User: A tyrosine on a loop stands out at this site on thioredoxin reductase from Cyanidiaceae. How does my minibinder meet it?

Target sequence: MGRSSLDGEAEKQVKSALEERGVVVVFSKTYCGFCAAVKRLFERLGIPYKALELDLLPLGAAMQRVLAGMTGQRTVPSVWVRGQHLGGNDAVQELYRAGRLLPILDAAGIVHG

Starting binder: MSEEDLERIERILEKLNENNFDELMEVLAASERHTEVMRQMFERAKSEKELEIAFDQMRSFMEDMLREAESEEEFFERVERAVDNQ

Expert: That tyrosine is the target's Y31, and the binder's H34, F61, D64 and M65 gather around it. Binder helices 3 and 4 also cover the target's stretch from L54 to R65, and helix 4 reaches its N-terminal segment. All structures and outcomes here are computed predictions, and none is measured in an experiment. Each mutant is compared with the template, meaning the best design so far.

User: What does the binder replacement M65->F do?

Expert: Predicted binding is reduced. On helix 4, phenylalanine lies against the target's Y31 as methionine does, but the binder's R33 and M41 lose touch with the target's L56 and P58. The rigid ring may shift how helix 3 sits.

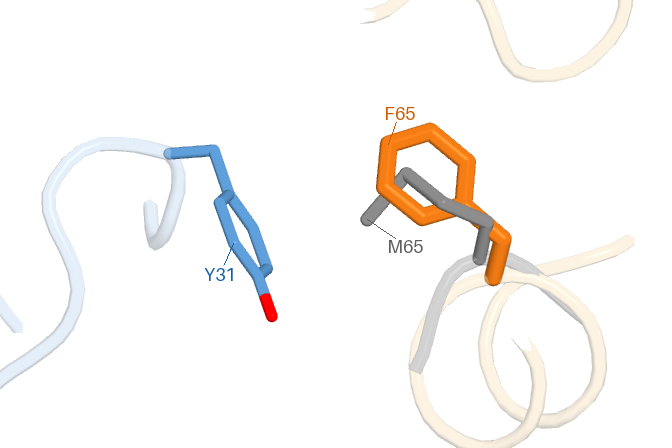
M65->F beside target Y31, with the old side chain gray, the new one orange and the target's residues blue. Throughout, dashed lines are the polar contacts of just the one model drawn; the discussion ignores those that don't recur across predictions.

User: And H34->Q, on helix 3?

Expert: Predicted binding is essentially unchanged, so the template keeps histidine. H34 touches the target's Y31 and D55, while glutamine retains only Y31. Another polar side chain of similar length seems able to stand in here.

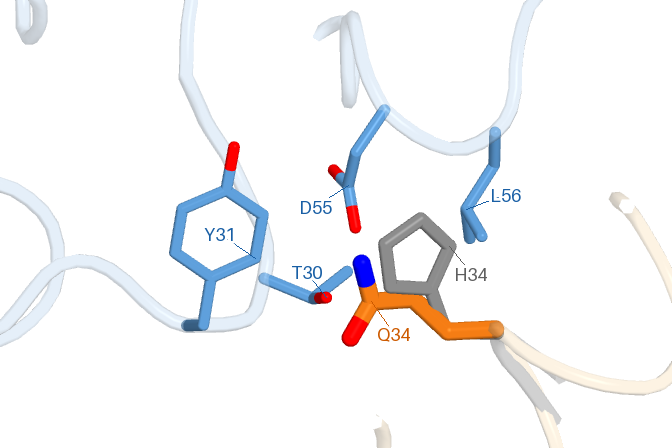
H34->Q with target T30, Y31, D55 and L56.

User: How does M41->V fare?

Expert: It comes out far behind in the prediction. Methionine reaches from helix 3 to the target's P58, whereas valine, probably too short, makes no lasting contact. The binder's E52 also loses its nonpolar contact with target G2 and its hydrogen bond to the backbone of target R3.

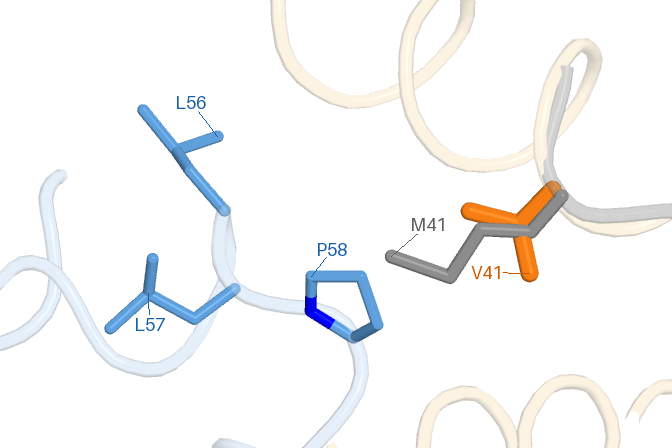
M41->V with target L56, L57 and P58.

User: What about D56->E, on helix 4?

Expert: This reduces predicted binding. Glutamate preserves the salt bridge to the target's R65 but gives up aspartate's contact with L6, and the bridge between binder K49 and target E9 disappears. The charge is the same, so the extra length is the likely problem.

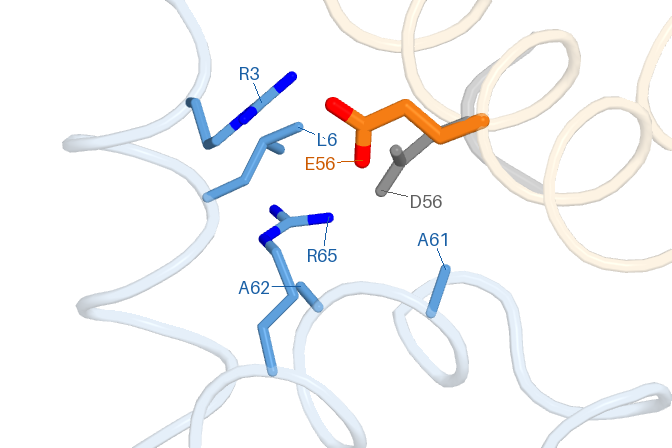
D56->E with target R3, L6, A61, A62 and R65.

User: What happens with K49->F?

Expert: Predicted binding is improved, and this mutant becomes the template. The lysine, on helix 4, touches the target's L6 and pairs with E9. Phenylalanine gives up that salt bridge and rests against the target's M1, S5 and L6. A broad nonpolar face may gain more here than an ion pair that competes with water.

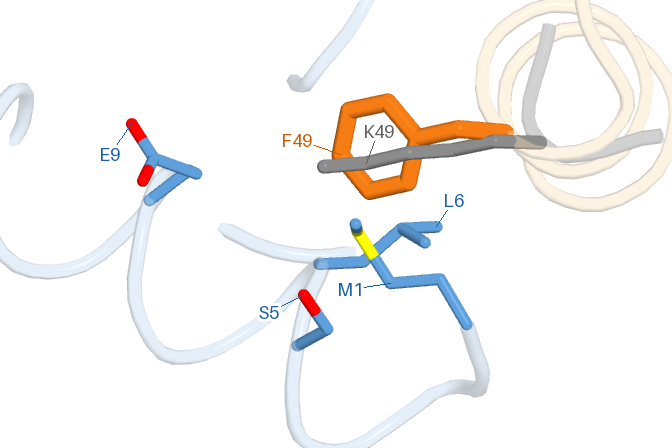
K49->F with target M1, S5, L6 and E9.

User: And H34->L?

Expert: Predicted binding is sharply reduced. Histidine sits against the target's Y31 and D55, but with leucine the binder cannot be placed reliably. Since glutamine is tolerated, this spot beside an acidic residue probably suits a polar side chain.

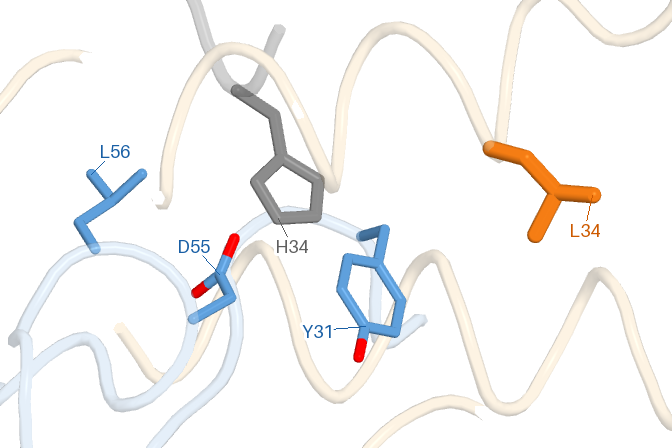
H34->L laid onto the earlier design's pose, with target Y31, D55 and L56.

User: What does F61->W do on helix 4?

Expert: The mutant falls far behind in the prediction. Either ring contacts the target's Y31, and the binder's F49 loses target S5, which hardly explains so large a drop. Tryptophan may simply be too bulky to fit comfortably.

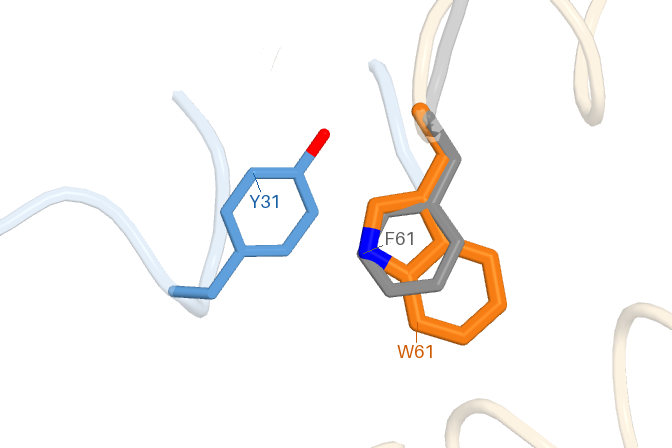
F61->W beside target Y31.

User: How about V37->Y, on helix 3?

Expert: Predicted binding is reduced. Valine touches the target's L56. Tyrosine does too, while also hydrogen bonding to its backbone and reaching L57. However, binder F49 loses target S5, and binder Q57 loses target G60. Making room for the ring may cost more than the added contacts return.

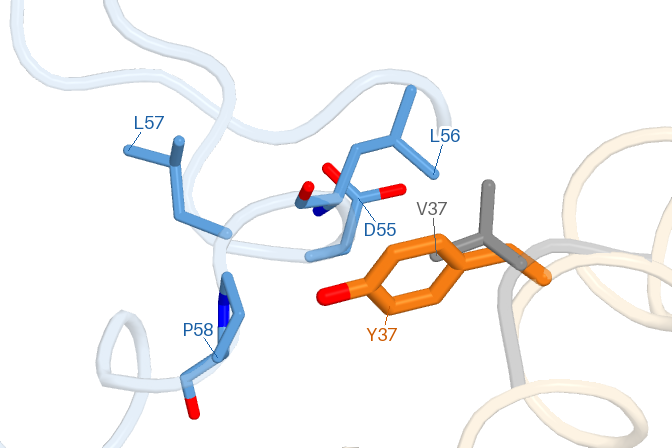
V37->Y with target D55, L56, L57 and P58.

User: What comes of E52->G?

Expert: It comes out ahead in the prediction and joins F49 in the template. The glutamate, on helix 4, lies against the target's G2 and L6. Glycine has no stable contact, and binder F49 loses target S5, so the contacts do not explain the gain. Removing a charge from beside a nonpolar surface is one possibility.

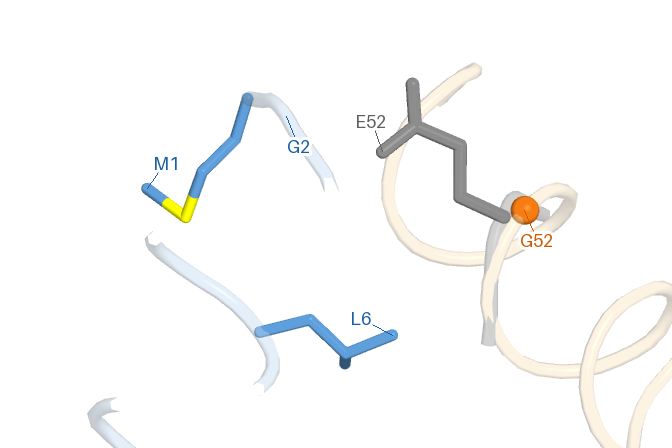
E52->G with target M1, G2 and L6.

User: What does H34->L do on this template?

Expert: Once more, predicted binding is greatly reduced. Histidine's contacts with the target's Y31 and D55 give way to an uncertain binding arrangement. Seeing this in both backgrounds strengthens the case for polarity at binder position 34.

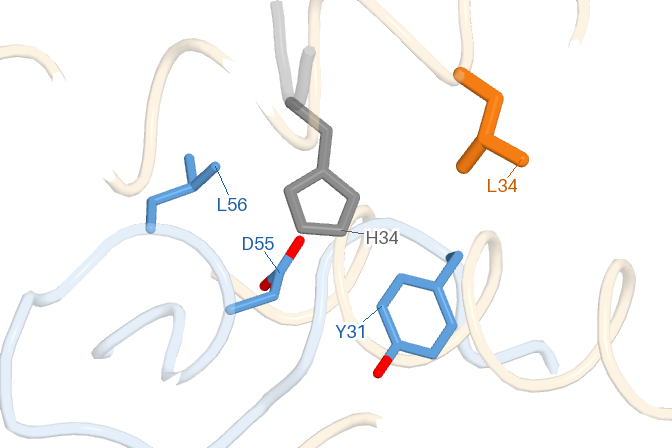
H34->L overlaid on the earlier design's pose, near target Y31, D55 and L56.

User: And F61->N?

Expert: This mutant lands far behind in the prediction. The small polar amide replaces the ring that meets the target's Y31, and no dependable placement emerges. Taken with the tryptophan result, this suggests that both the size and the nonpolar character of phenylalanine matter.

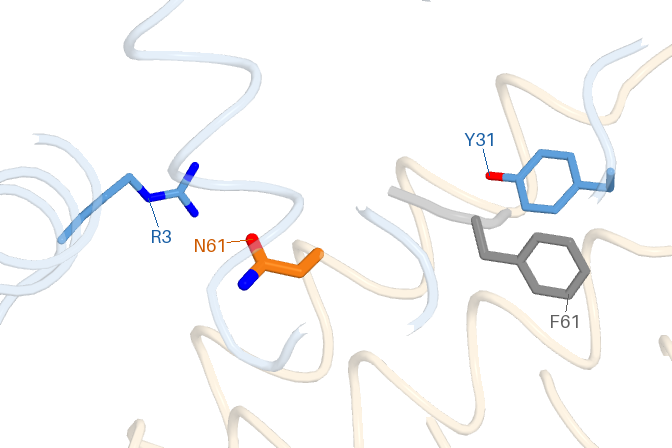
F61->N laid onto the earlier design's pose, with target R3 and Y31.

User: What about I53->M, on helix 4?

Expert: Predicted binding is improved, so the template now carries F49, G52 and M53. Isoleucine touches the target's L6, P58 and L59. Methionine keeps P58 and L59 but leaves L6, while binder F49 gains contact with target E9. An unbranched, flexible chain may settle more easily against this nonpolar loop.

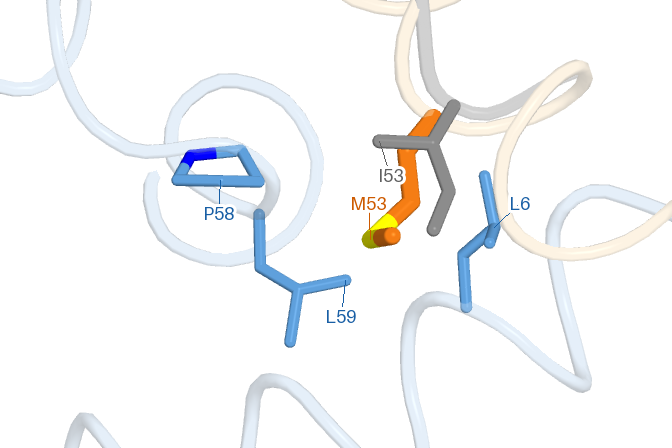
I53->M with target L6, P58 and L59.

User: How does M65->F behave in this background?

Expert: It trails the template by a wide margin in the prediction. Methionine rests on the target's Y31, but this time phenylalanine holds no consistent contact with the target. Both tests suggest that a flexible chain fits here better than a ring, even beside an aromatic partner.

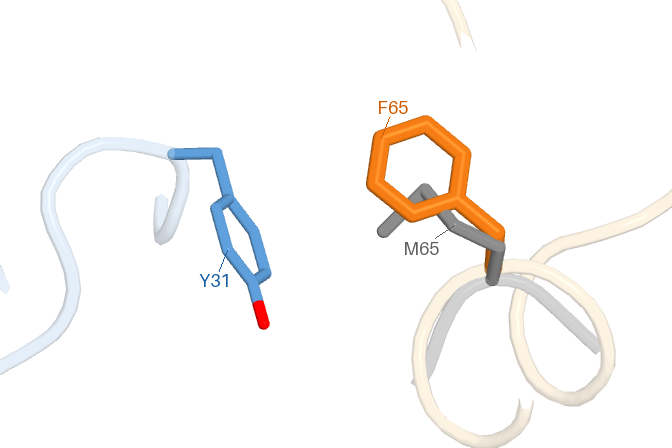
M65->F beside target Y31.

User: What is the effect of Q57->L?

Expert: Predicted binding is reduced severely. From helix 4, glutamine hydrogen bonds to the target's backbone at L54, D55, L57 and A61, and nestles against P58 and G60. Leucine's side chain cannot form such bonds, and the binder's position becomes uncertain. The amide probably anchors it to this loop.

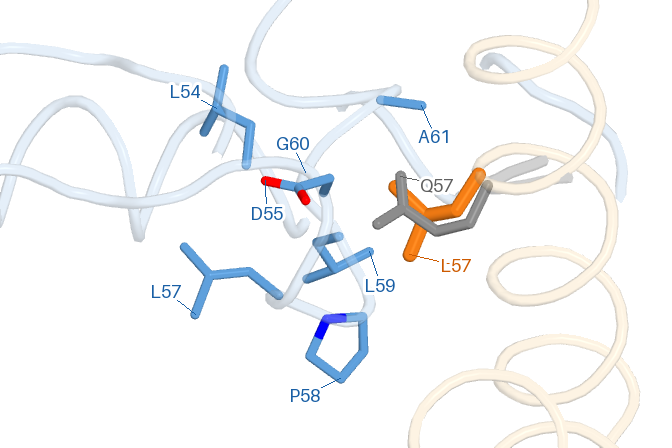
Q57->L laid onto the earlier design's pose, with target L54, D55 and L57 through A61.

User: And the binder's D56->G?

Expert: The prediction puts it far behind. In this template, aspartate touches the target's L6, hydrogen bonds to the backbone of A62 and pairs with R65. Glycine only grazes target A61. Binder M53 gains target L6, and binder Q57 bonds to the backbone of target G60, but these apparently cannot replace the carboxylate.

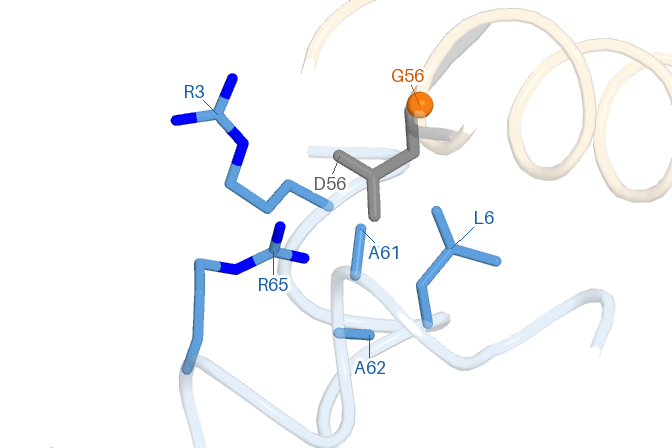
D56->G with target R3, L6, A61, A62 and R65.

User: What does R33->P do on helix 3?

Expert: Predicted binding is strongly reduced. Arginine lies along the target's L56, which proline only brushes. Proline also lacks a backbone NH and restricts the chain's geometry, so it may disturb the helix right beside the binder's H34.

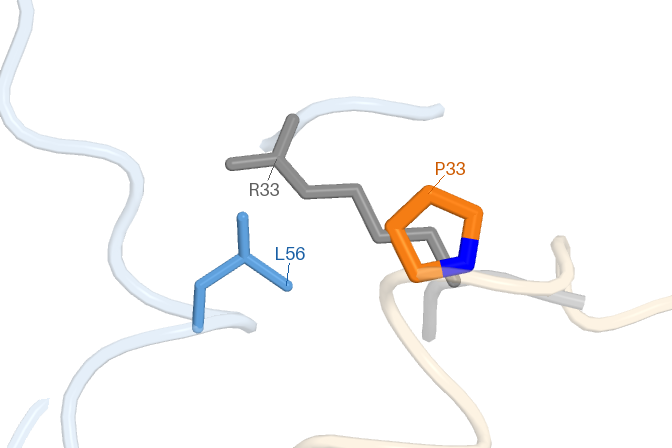
R33->P beside target L56.

User: How about R59->D, on helix 4?

Expert: It comes out far behind in the prediction. The arginine sits near the target's R3, a like charge, so an acid might look attractive, yet with aspartate the binder has no reliable placement. The contacts do not account for this. Aspartate may weaken the helix or repel the binder's nearby D56.

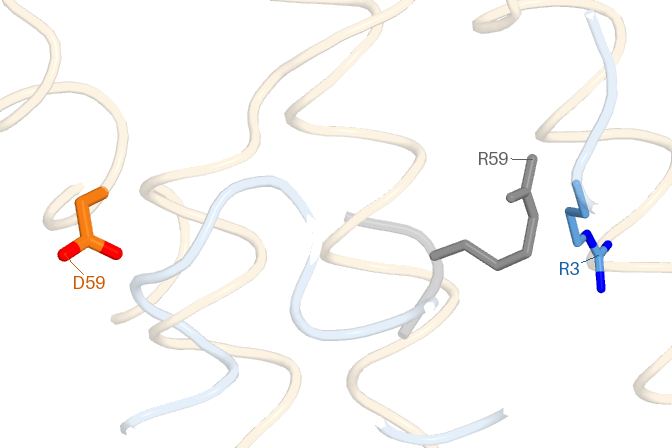
R59->D overlaid on the earlier design's pose, beside target R3.

User: And F49->A?

Expert: Predicted binding is reduced. Phenylalanine now covers the target's L6 and E9, whereas alanine scarcely reaches M1 and L6. Binder M53 picks up target L6, and binder D56 trades L6 for target A61. The result supports the idea that the ring itself contributes, beyond the removal of lysine.

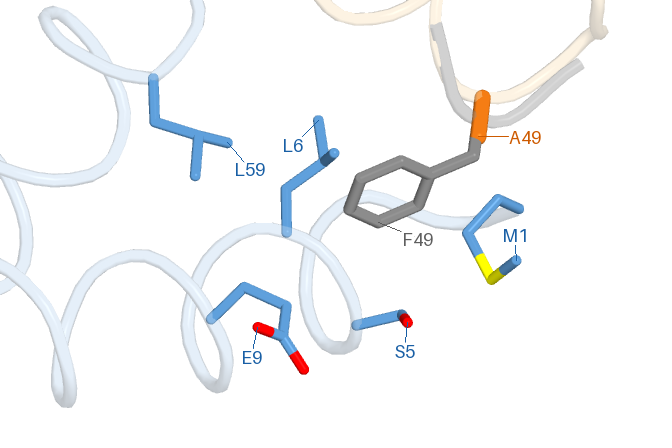
F49->A with target M1, S5, L6, E9 and L59.

User: Which design is best overall?

Expert: The template carrying K49->F, E52->G and I53->M, all on helix 4. It comes out far ahead of the starting binder in the prediction, and its interface is modelled with confidence.

Final binder: MSEEDLERIERILEKLNENNFDELMEVLAASERHTEVMRQMFERAKSEFELGMAFDQMRSFMEDMLREAESEEEFFERVERAVDNQ

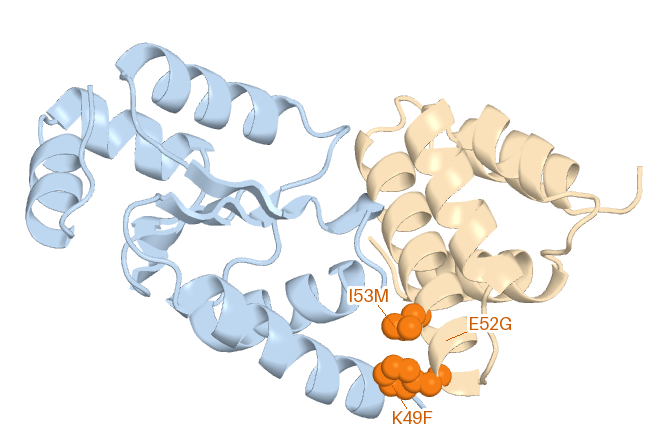
The whole final complex, with the target pale blue, the binder pale orange and the side chains that differ from the start as orange spheres.

User: What does this target want from a binder?

Expert: Around the target's Y31, the predictions favor a closely fitted set of binder side chains: phenylalanine at 61, flexible methionine at 65, and polar histidine or glutamine at 34. The binder's S60 and D64 add polar bonds to the target's K29, though no mutant tests them.

Along the target's L54 to R65, they favor the amide of binder Q57 for backbone hydrogen bonds and the short acid of binder D56 for the salt bridge. Methionines at binder positions 41 and 53 suit the target's P58, while the binder's compact V37 and long R33 meet the target's L56. Toward the target's N-terminus, they favor phenylalanine at binder position 49 and glycine over glutamate at 52.

They disfavor leucine in place of the binder's polar H34 or Q57, bulkier rings at 37, 61 or 65, and smaller side chains at 41, 49 or 61. They also argue against lengthening or removing the acid at 56, placing proline at 33, and putting aspartate at 59, even with a positive target residue close by.